Client: The target is the sulfur carrier protein ThiS from Pseudomonadota: MPKTEGGGNKLKTENTINIEINTTPFQVAKQSTVESALTEFNAKPPYAVLLNEQFLPNSLYPRTRLTEGDKLEVISAIQGG

The starting nanobody, numbered sequentially along its chain, is: QVQLQESGGGLVQAGGSLRLSCAASGNTSGILLSGWYRQAPGKEREFVASITWYGRTKYADSVKGRFTISRDNAKNTVYLQMNSLKPEDTAVYYCAVLRLEDPEAGDFQQYWGQGTQVTVSS

Modelled complex:
Amino acid sequence: MPKTEGGGNKLKTENTINIEINTTPFQVAKQSTVESALTEFNAKPPYAVLLNEQFLPNSLYPRTRLTEGDKLEVISAIQGG
Amino acid sequence: QVQLQESGGGLVQAGGSLRLSCAASGNTSGILLSGWYRQAPGKEREFVASITWYGRTKYADSVKGRFTISRDNAKNTVYLQMNSLKPEDTAVYYCAVLRLEDPEAGDFQQYWGQGTQVTVSS
């Protein structure tokens, strides 16, 4: 009784990475950019981003890829945000 | 432009204490984050501590419980109190701030001080 595994979906751990955003665990697709992660986090401008404790200018968000264990910190310019 | 001036570095024996100061001048409105980084010879610059404009602090694991960051807004000055110093803390310590340059574009700029040497002898 083999089930047909046609088109097997491999969206599990081998296609994702684990990161943190503001100390909260996040799982994103492999090769995700900082820009896409900020969209998933629903970050509300204006904010600054640190990647692994180093400032990341916003011009680099679309081309900066995340890797396993990366830590993003989103610092809001608006208190309470 | 923001200018940053560190002070308070020096030579101290292991177990001792130092207090670093970082005085900001120029256009200091809009600073969101102030922090300390350090660089030992032959190593990359590493994060030590930071404080946000709303007072949240963060520390590298290697300094937690020994170092305390604080701020005096009236003097535009950030401090790093360093207790229980170890030879591994020997480095040039740099102050850095992150300032919102253009609120509409969300543009930020990082400014750095020139560094102050801390040497911890065993």

Consultant: Every structure and binding outcome here is computed, and none is measured.

Client: What's the binding outcome of D to I at position 107 of the binder?

Consultant: No meaningful shift is predicted. In this CDR3 position, aspartate only grazes the target's N58, and isoleucine does the same. Neither side chain seems to contribute much, so the starting design remains our reference, the best so far.

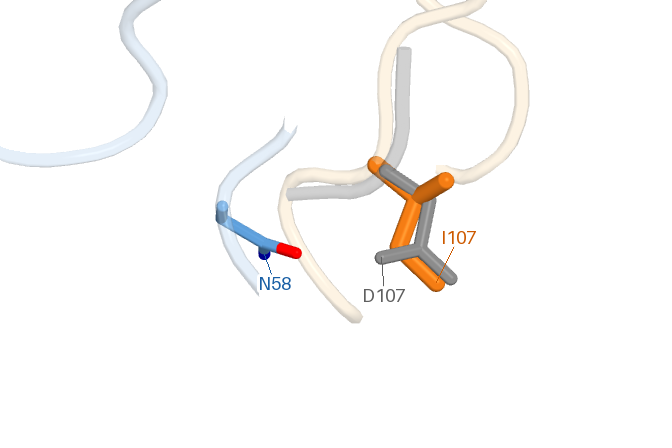
D to I at position 107 beside the target's N58, with the old side chain gray, the new one orange and target residues blue. The close-ups each come from a single predicted structure, whose polar contacts are dashed; some don't hold up in repeat predictions, and the text doesn't count them.

Client: Will L to G at position 98 let the binder engage the target more strongly?

Consultant: No, far less strongly, by prediction. This CDR3 leucine rests against the target's A48 and F55, whereas glycine hardly reaches F55. The binder's L33 and T52 pick up contacts with target F55 and I75 respectively, but these apparently cannot replace the lost hydrophobic bulk. Leucine stays.

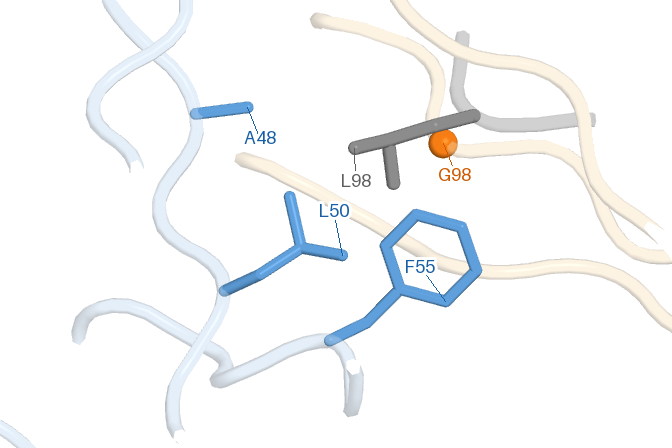
L to G at position 98, with the target's A48, L50 and F55.

Client: How's binding affected by F to L at position 108?

Consultant: Negatively, with a large predicted drop. The CDR3 phenylalanine lies against the target's Y47, A48 and F55, and leucine keeps only the last two. Losing Y47 may be the cost in this setting, so we keep phenylalanine.

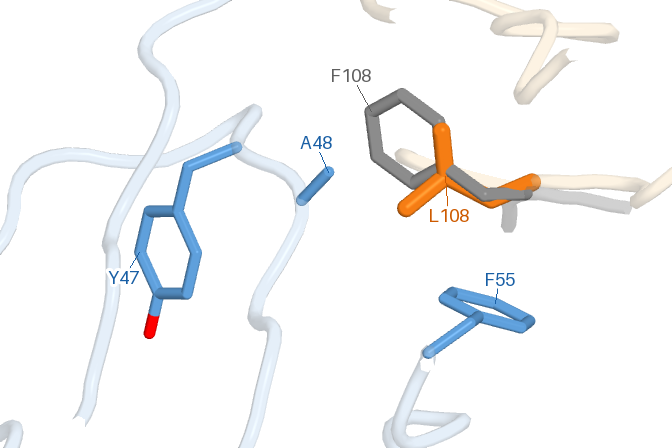
F to L at position 108, with the target's Y47, A48 and F55.

Client: What comes of Y to N at position 54?

Consultant: No real shift in predicted binding. The CDR2 tyrosine leans on the target's Q79, while asparagine finds no lasting partner, and the binder's W53 also loses target A77. Those contacts appear dispensable, and the reference is unchanged.

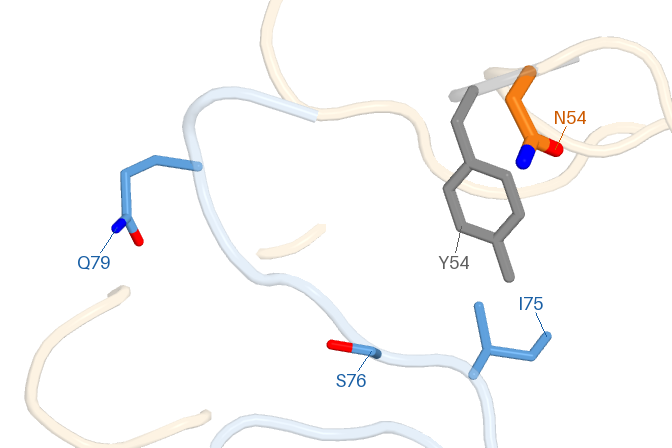
Y to N at position 54, with the target's I75, S76 and Q79.

Client: Will L to F at position 33 make the binder hold more strongly?

Consultant: Yes, more strongly, the predictions say. Both residues reach from CDR1 to L50 and I75 on the target's strands, and the binder's L98 actually loses target A48. The contacts alone don't explain the gain, though a broad ring may cover those hydrophobic side chains more fully. This design becomes the reference.

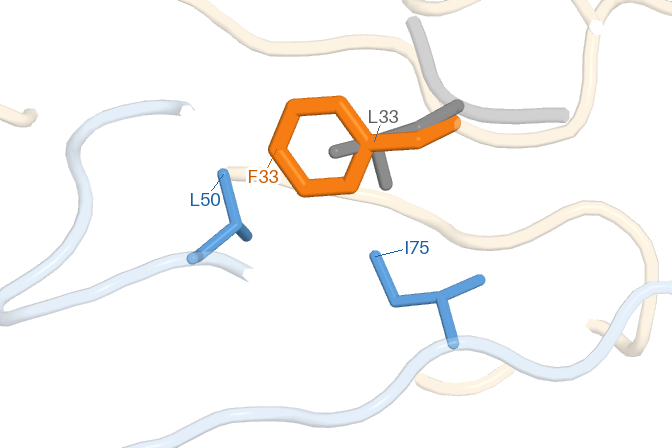
L to F at position 33, with the target's L50 and I75.

Client: How's binding affected by F to Y at position 33?

Consultant: It isn't, really, as modelled. Tyrosine sits against the same target pair, L50 and I75. The ring presumably does the work, with the added hydroxyl merely tolerated. F33 stays in the reference.

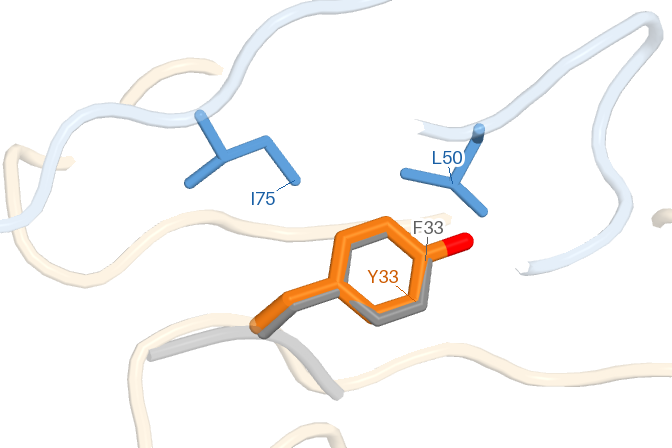
F to Y at position 33, with the target's L50 and I75.

Client: What's the binding outcome of G to N at position 106?

Consultant: A predicted improvement. In the reference, this CDR3 glycine only brushes the target's P46, Y47 and N58. Asparagine hydrogen-bonds to the backbone of Y47, and its own backbone bonds to N58, as does that of the binder's A105. This polar network probably anchors the loop, and N106 is carried forward.

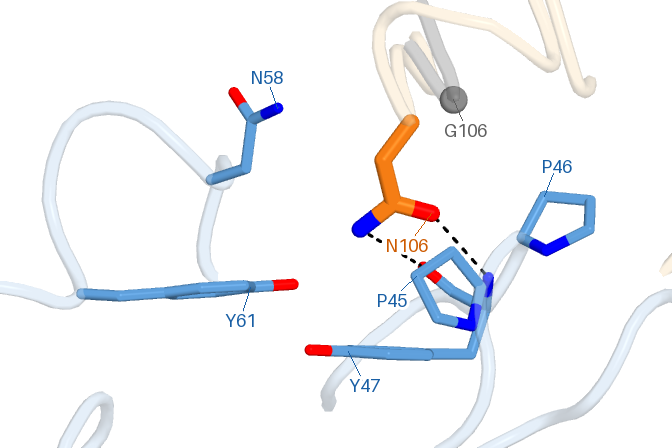
G to N at position 106, with the target's P45, P46, Y47, N58 and Y61.

Client: Will L to I at position 98 give stronger engagement?

Consultant: Yes, it is expected to. Leucine by now contacts only the target's F55, while isoleucine reaches both L50 and F55. The binder's Y54 also settles against target I75. Branching closer to the backbone seems to fit this hydrophobic patch better, and I98 joins F33 and N106 in the reference.

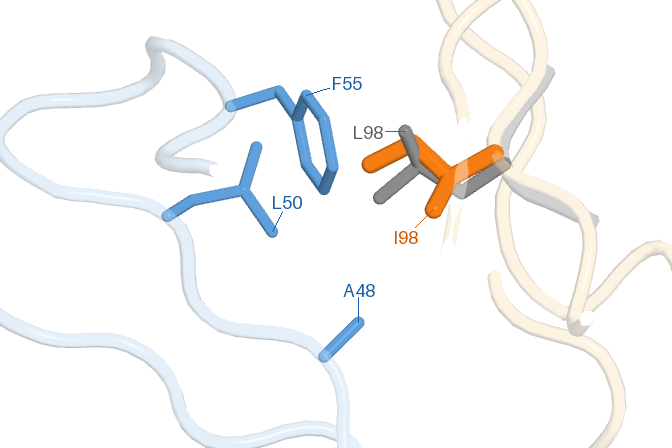
L to I at position 98, with the target's A48, L50 and F55.

Client: How's binding affected by Y to S at position 54?

Consultant: Hardly at all, in the predictions. Serine gives up tyrosine's contact with the target's I75 and makes no stable one of its own. Meanwhile the binder's L32 meets I75, and its R56 forms a salt bridge with target E73, which may compensate. The reference keeps tyrosine.

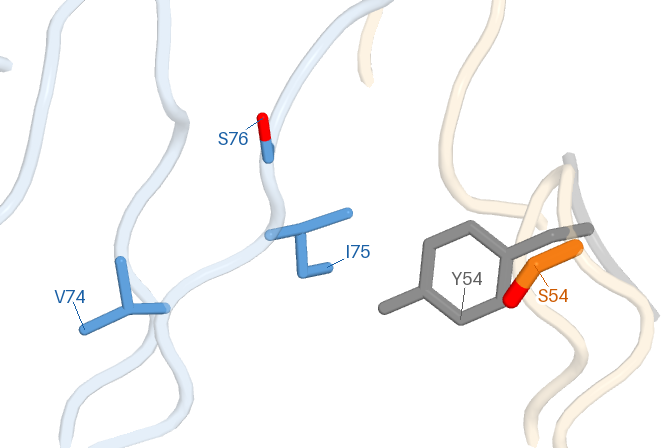
Y to S at position 54, with the target's V74, I75 and S76.

Client: What's the outcome of Q to M at position 110?

Consultant: No meaningful shift in computed binding. Either side chain extends from CDR3 to lie on the target's F55, and with methionine the binder's L32 also touches target I75. A greasier residue seems to offer no advantage here, so glutamine remains.

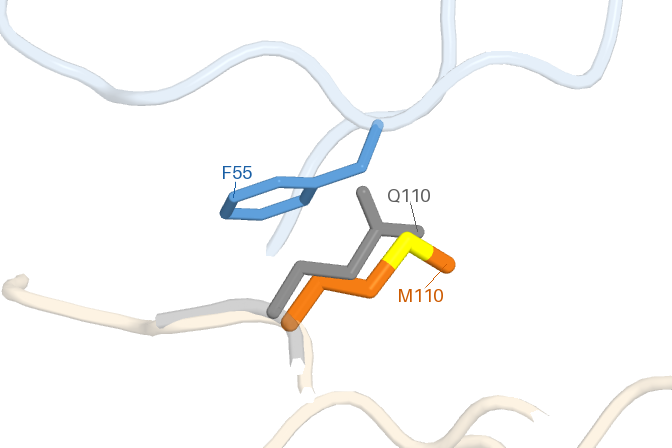
Q to M at position 110, with the target's F55.

Client: Will W to F at position 53 let the binder engage more strongly?

Consultant: No, about as strongly, by prediction. The CDR2 tryptophan hydrogen-bonds to the backbone of the target's S76 and contacts A77 and Q79. Phenylalanine lacks the ring NH and retains only Q79, while the binder's L32 replaces its Y54 against target I75. The hydrogen bond looks nonessential, but with no gain we keep W53.

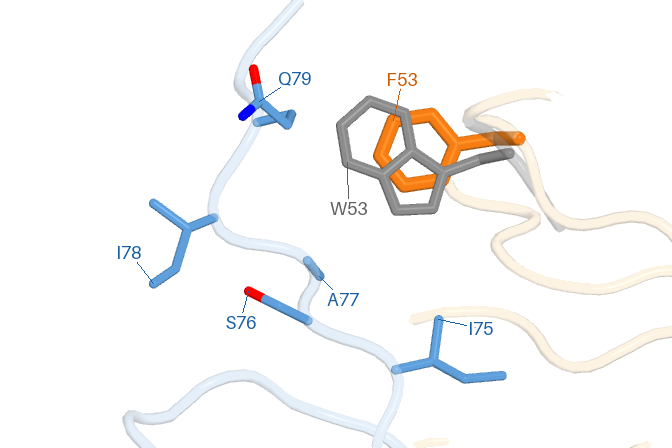
W to F at position 53, with the target's I75, S76, A77, I78 and Q79.

Client: How does binding respond to Y to G at position 54?

Consultant: It doesn't, really, as modelled. The contact with the target's I75 goes, and glycine just skims target G80. Since asparagine and serine are tolerated too, this side chain likely carries little of the interface. The reference stands.

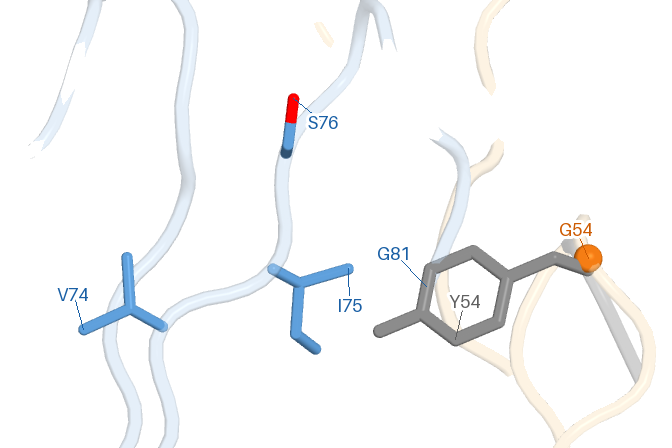
Y to G at position 54, with the target's V74, I75, S76 and G81.

Client: What's the binding outcome of F to Y at position 108?

Consultant: A predicted reduction. Tyrosine keeps all of phenylalanine's current target partners, P46, Y47, A48 and F55, and adds a hydrogen bond to the Y47 backbone. Elsewhere, the binder's W53, R56 and P103 gain target I78, E73 and P46 respectively, while its Y54 loses I75.

These contacts don't account for the drop. Perhaps burying a hydroxyl in a largely nonpolar site costs more than the new bond repays. F108 stays.

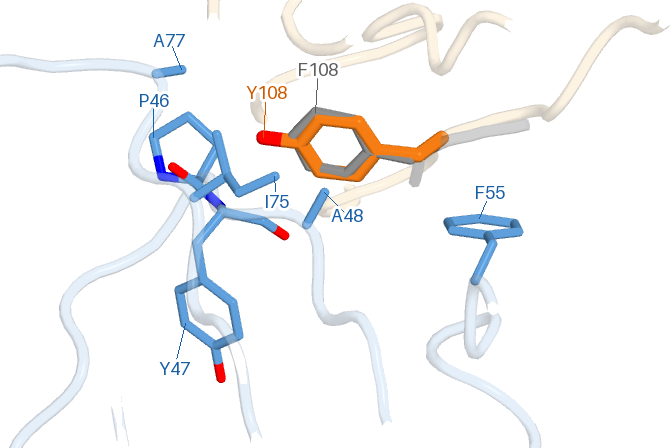
F to Y at position 108, with the target's P46, Y47, A48, F55, I75 and A77.

Client: Will L to I at position 32 tighten the binder's hold?

Consultant: No, the predicted hold is about the same. This CDR1 leucine touches the target's A77. Isoleucine reaches I75 as well, and the binder's F108 also meets A77. The extra packing apparently adds little, so the swap isn't kept.

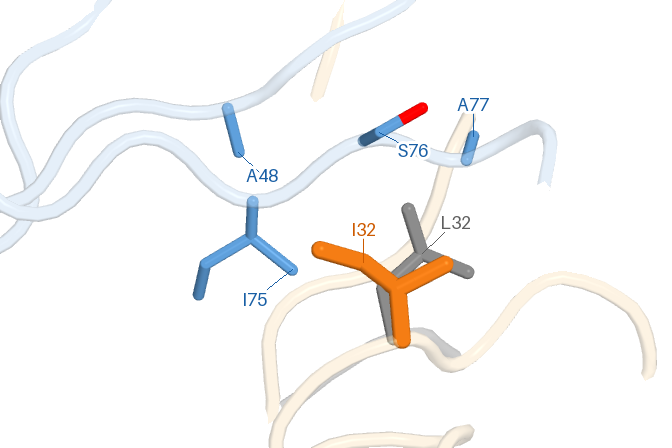
L to I at position 32, with the target's A48, I75, S76 and A77.

Client: How's binding affected by L to F at position 100?

Consultant: Negatively, according to the predictions. The CDR3 leucine nestles against the target's P46, but phenylalanine finds no consistent contact, although the binder's W53 gains target I78. The larger, stiffer ring may not fit beside that proline. We retain leucine.

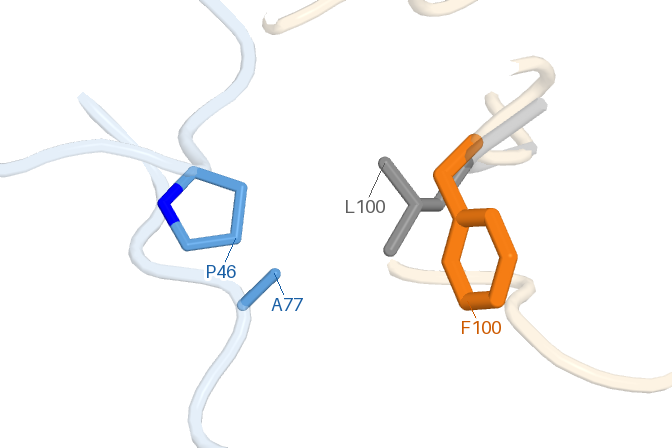
L to F at position 100, with the target's P46 and A77.

Client: What's the outcome of F to L at position 108 in the present reference?

Consultant: No meaningful shift is predicted, in contrast to the large drop in the starting design. Leucine loses the target's P46 but this time holds Y47 along with A48 and F55. The binder's F33, I98 and N106 may together support the loop well enough to accept a smaller residue, though no design shows which is responsible. The reference keeps F108.

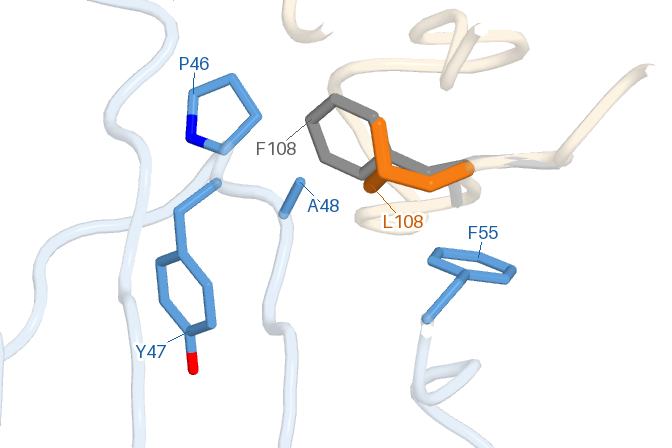
F to L at position 108, with the target's P46, Y47, A48 and F55.

Client: Will N to L at position 106 let the binder engage the target more strongly?

Consultant: No, less strongly, as computed. Leucine rests on the target's P45 and P46 and keeps the backbone bond to N58. However, the hydrogen bond to target Y47 disappears, as does the one from the binder's A105 to N58. Together with the glycine result, this suggests that polar bonding matters more here than bulk. Asparagine stays.

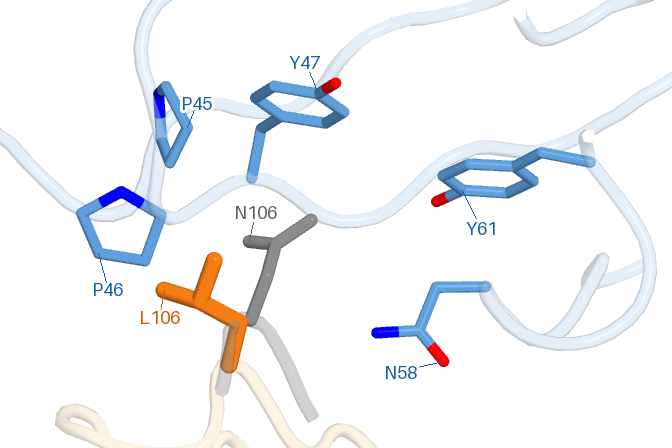
N to L at position 106, with the target's P45, P46, Y47, N58 and Y61.

Client: How's binding affected by L to Q at position 32?

Consultant: It isn't, really, in the predictions. Glutamine preserves leucine's contact with the target's A77 and adds a hydrogen bond to the backbone of target I78. The binder's W53 trades target Q79 for I78, its P103 gains P46 and Q79, and its Y54 loses I75. These changes seem to cancel, and leucine remains.

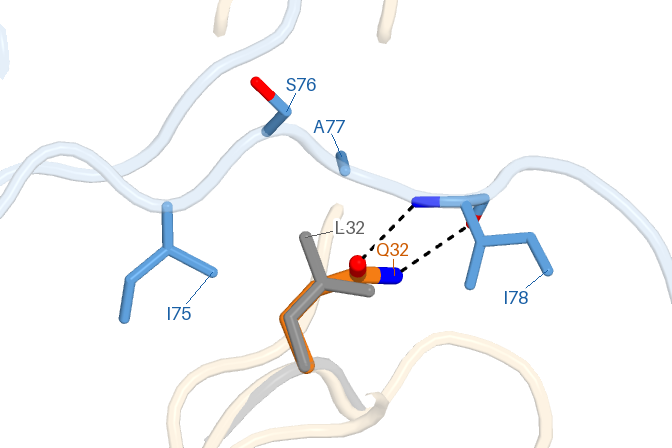
L to Q at position 32, with the target's I75, S76, A77 and I78.

Client: Which design is best overall?

Consultant: The one with three swaps: L to F at position 33, G to N at position 106 and L to I at position 98. It is predicted to bind far better than the start, with a confidently modelled interface. Its sequence is: QVQLQESGGGLVQAGGSLRLSCAASGNTSGILFSGWYRQAPGKEREFVASITWYGRTKYADSVKGRFTISRDNAKNTVYLQMNSLKPEDTAVYYCAVIRLEDPEANDFQQYWGQGTQVTVSS

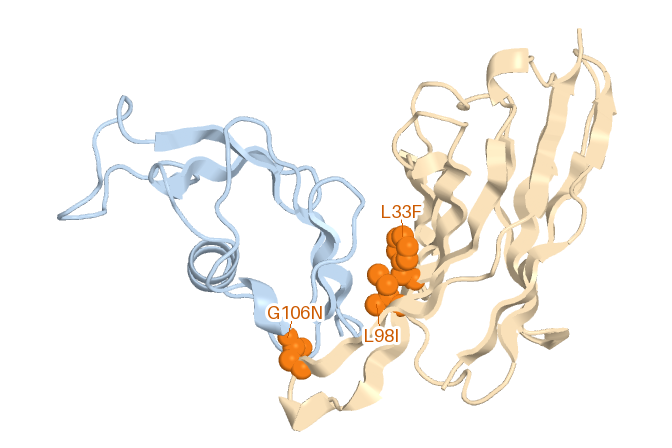
The final complex, with the target pale blue, the binder pale orange and the side chains that differ from the start as orange spheres.

Client: So what does this target want from a binder?

Consultant: The predictions favor close hydrophobic cover of the target's A48, L50, F55 and I75 and the adjoining P46 and Y47. On the binder, that means an aromatic ring at 33, isoleucine at 98, leucine at 100 and phenylalanine at 108, where leucine serves only in the improved design. They also favor asparagine at 106, with hydrogen bonds tying CDR3 to the target's Y47 backbone and N58.

The binder's Y37 and F47 meet target E53, and its K58 forms salt bridges with target E53 and E73, but no swap tests their importance. Binder positions 32, 53, 54, 107 and 110 accept the alternatives tried with little predicted change.

The predictions argue against glycine at 98, phenylalanine at 100, leucine at 106 and tyrosine at 108. They reward a side chain whose shape and polarity suit its site, and extra contacts alone are no guarantee of that.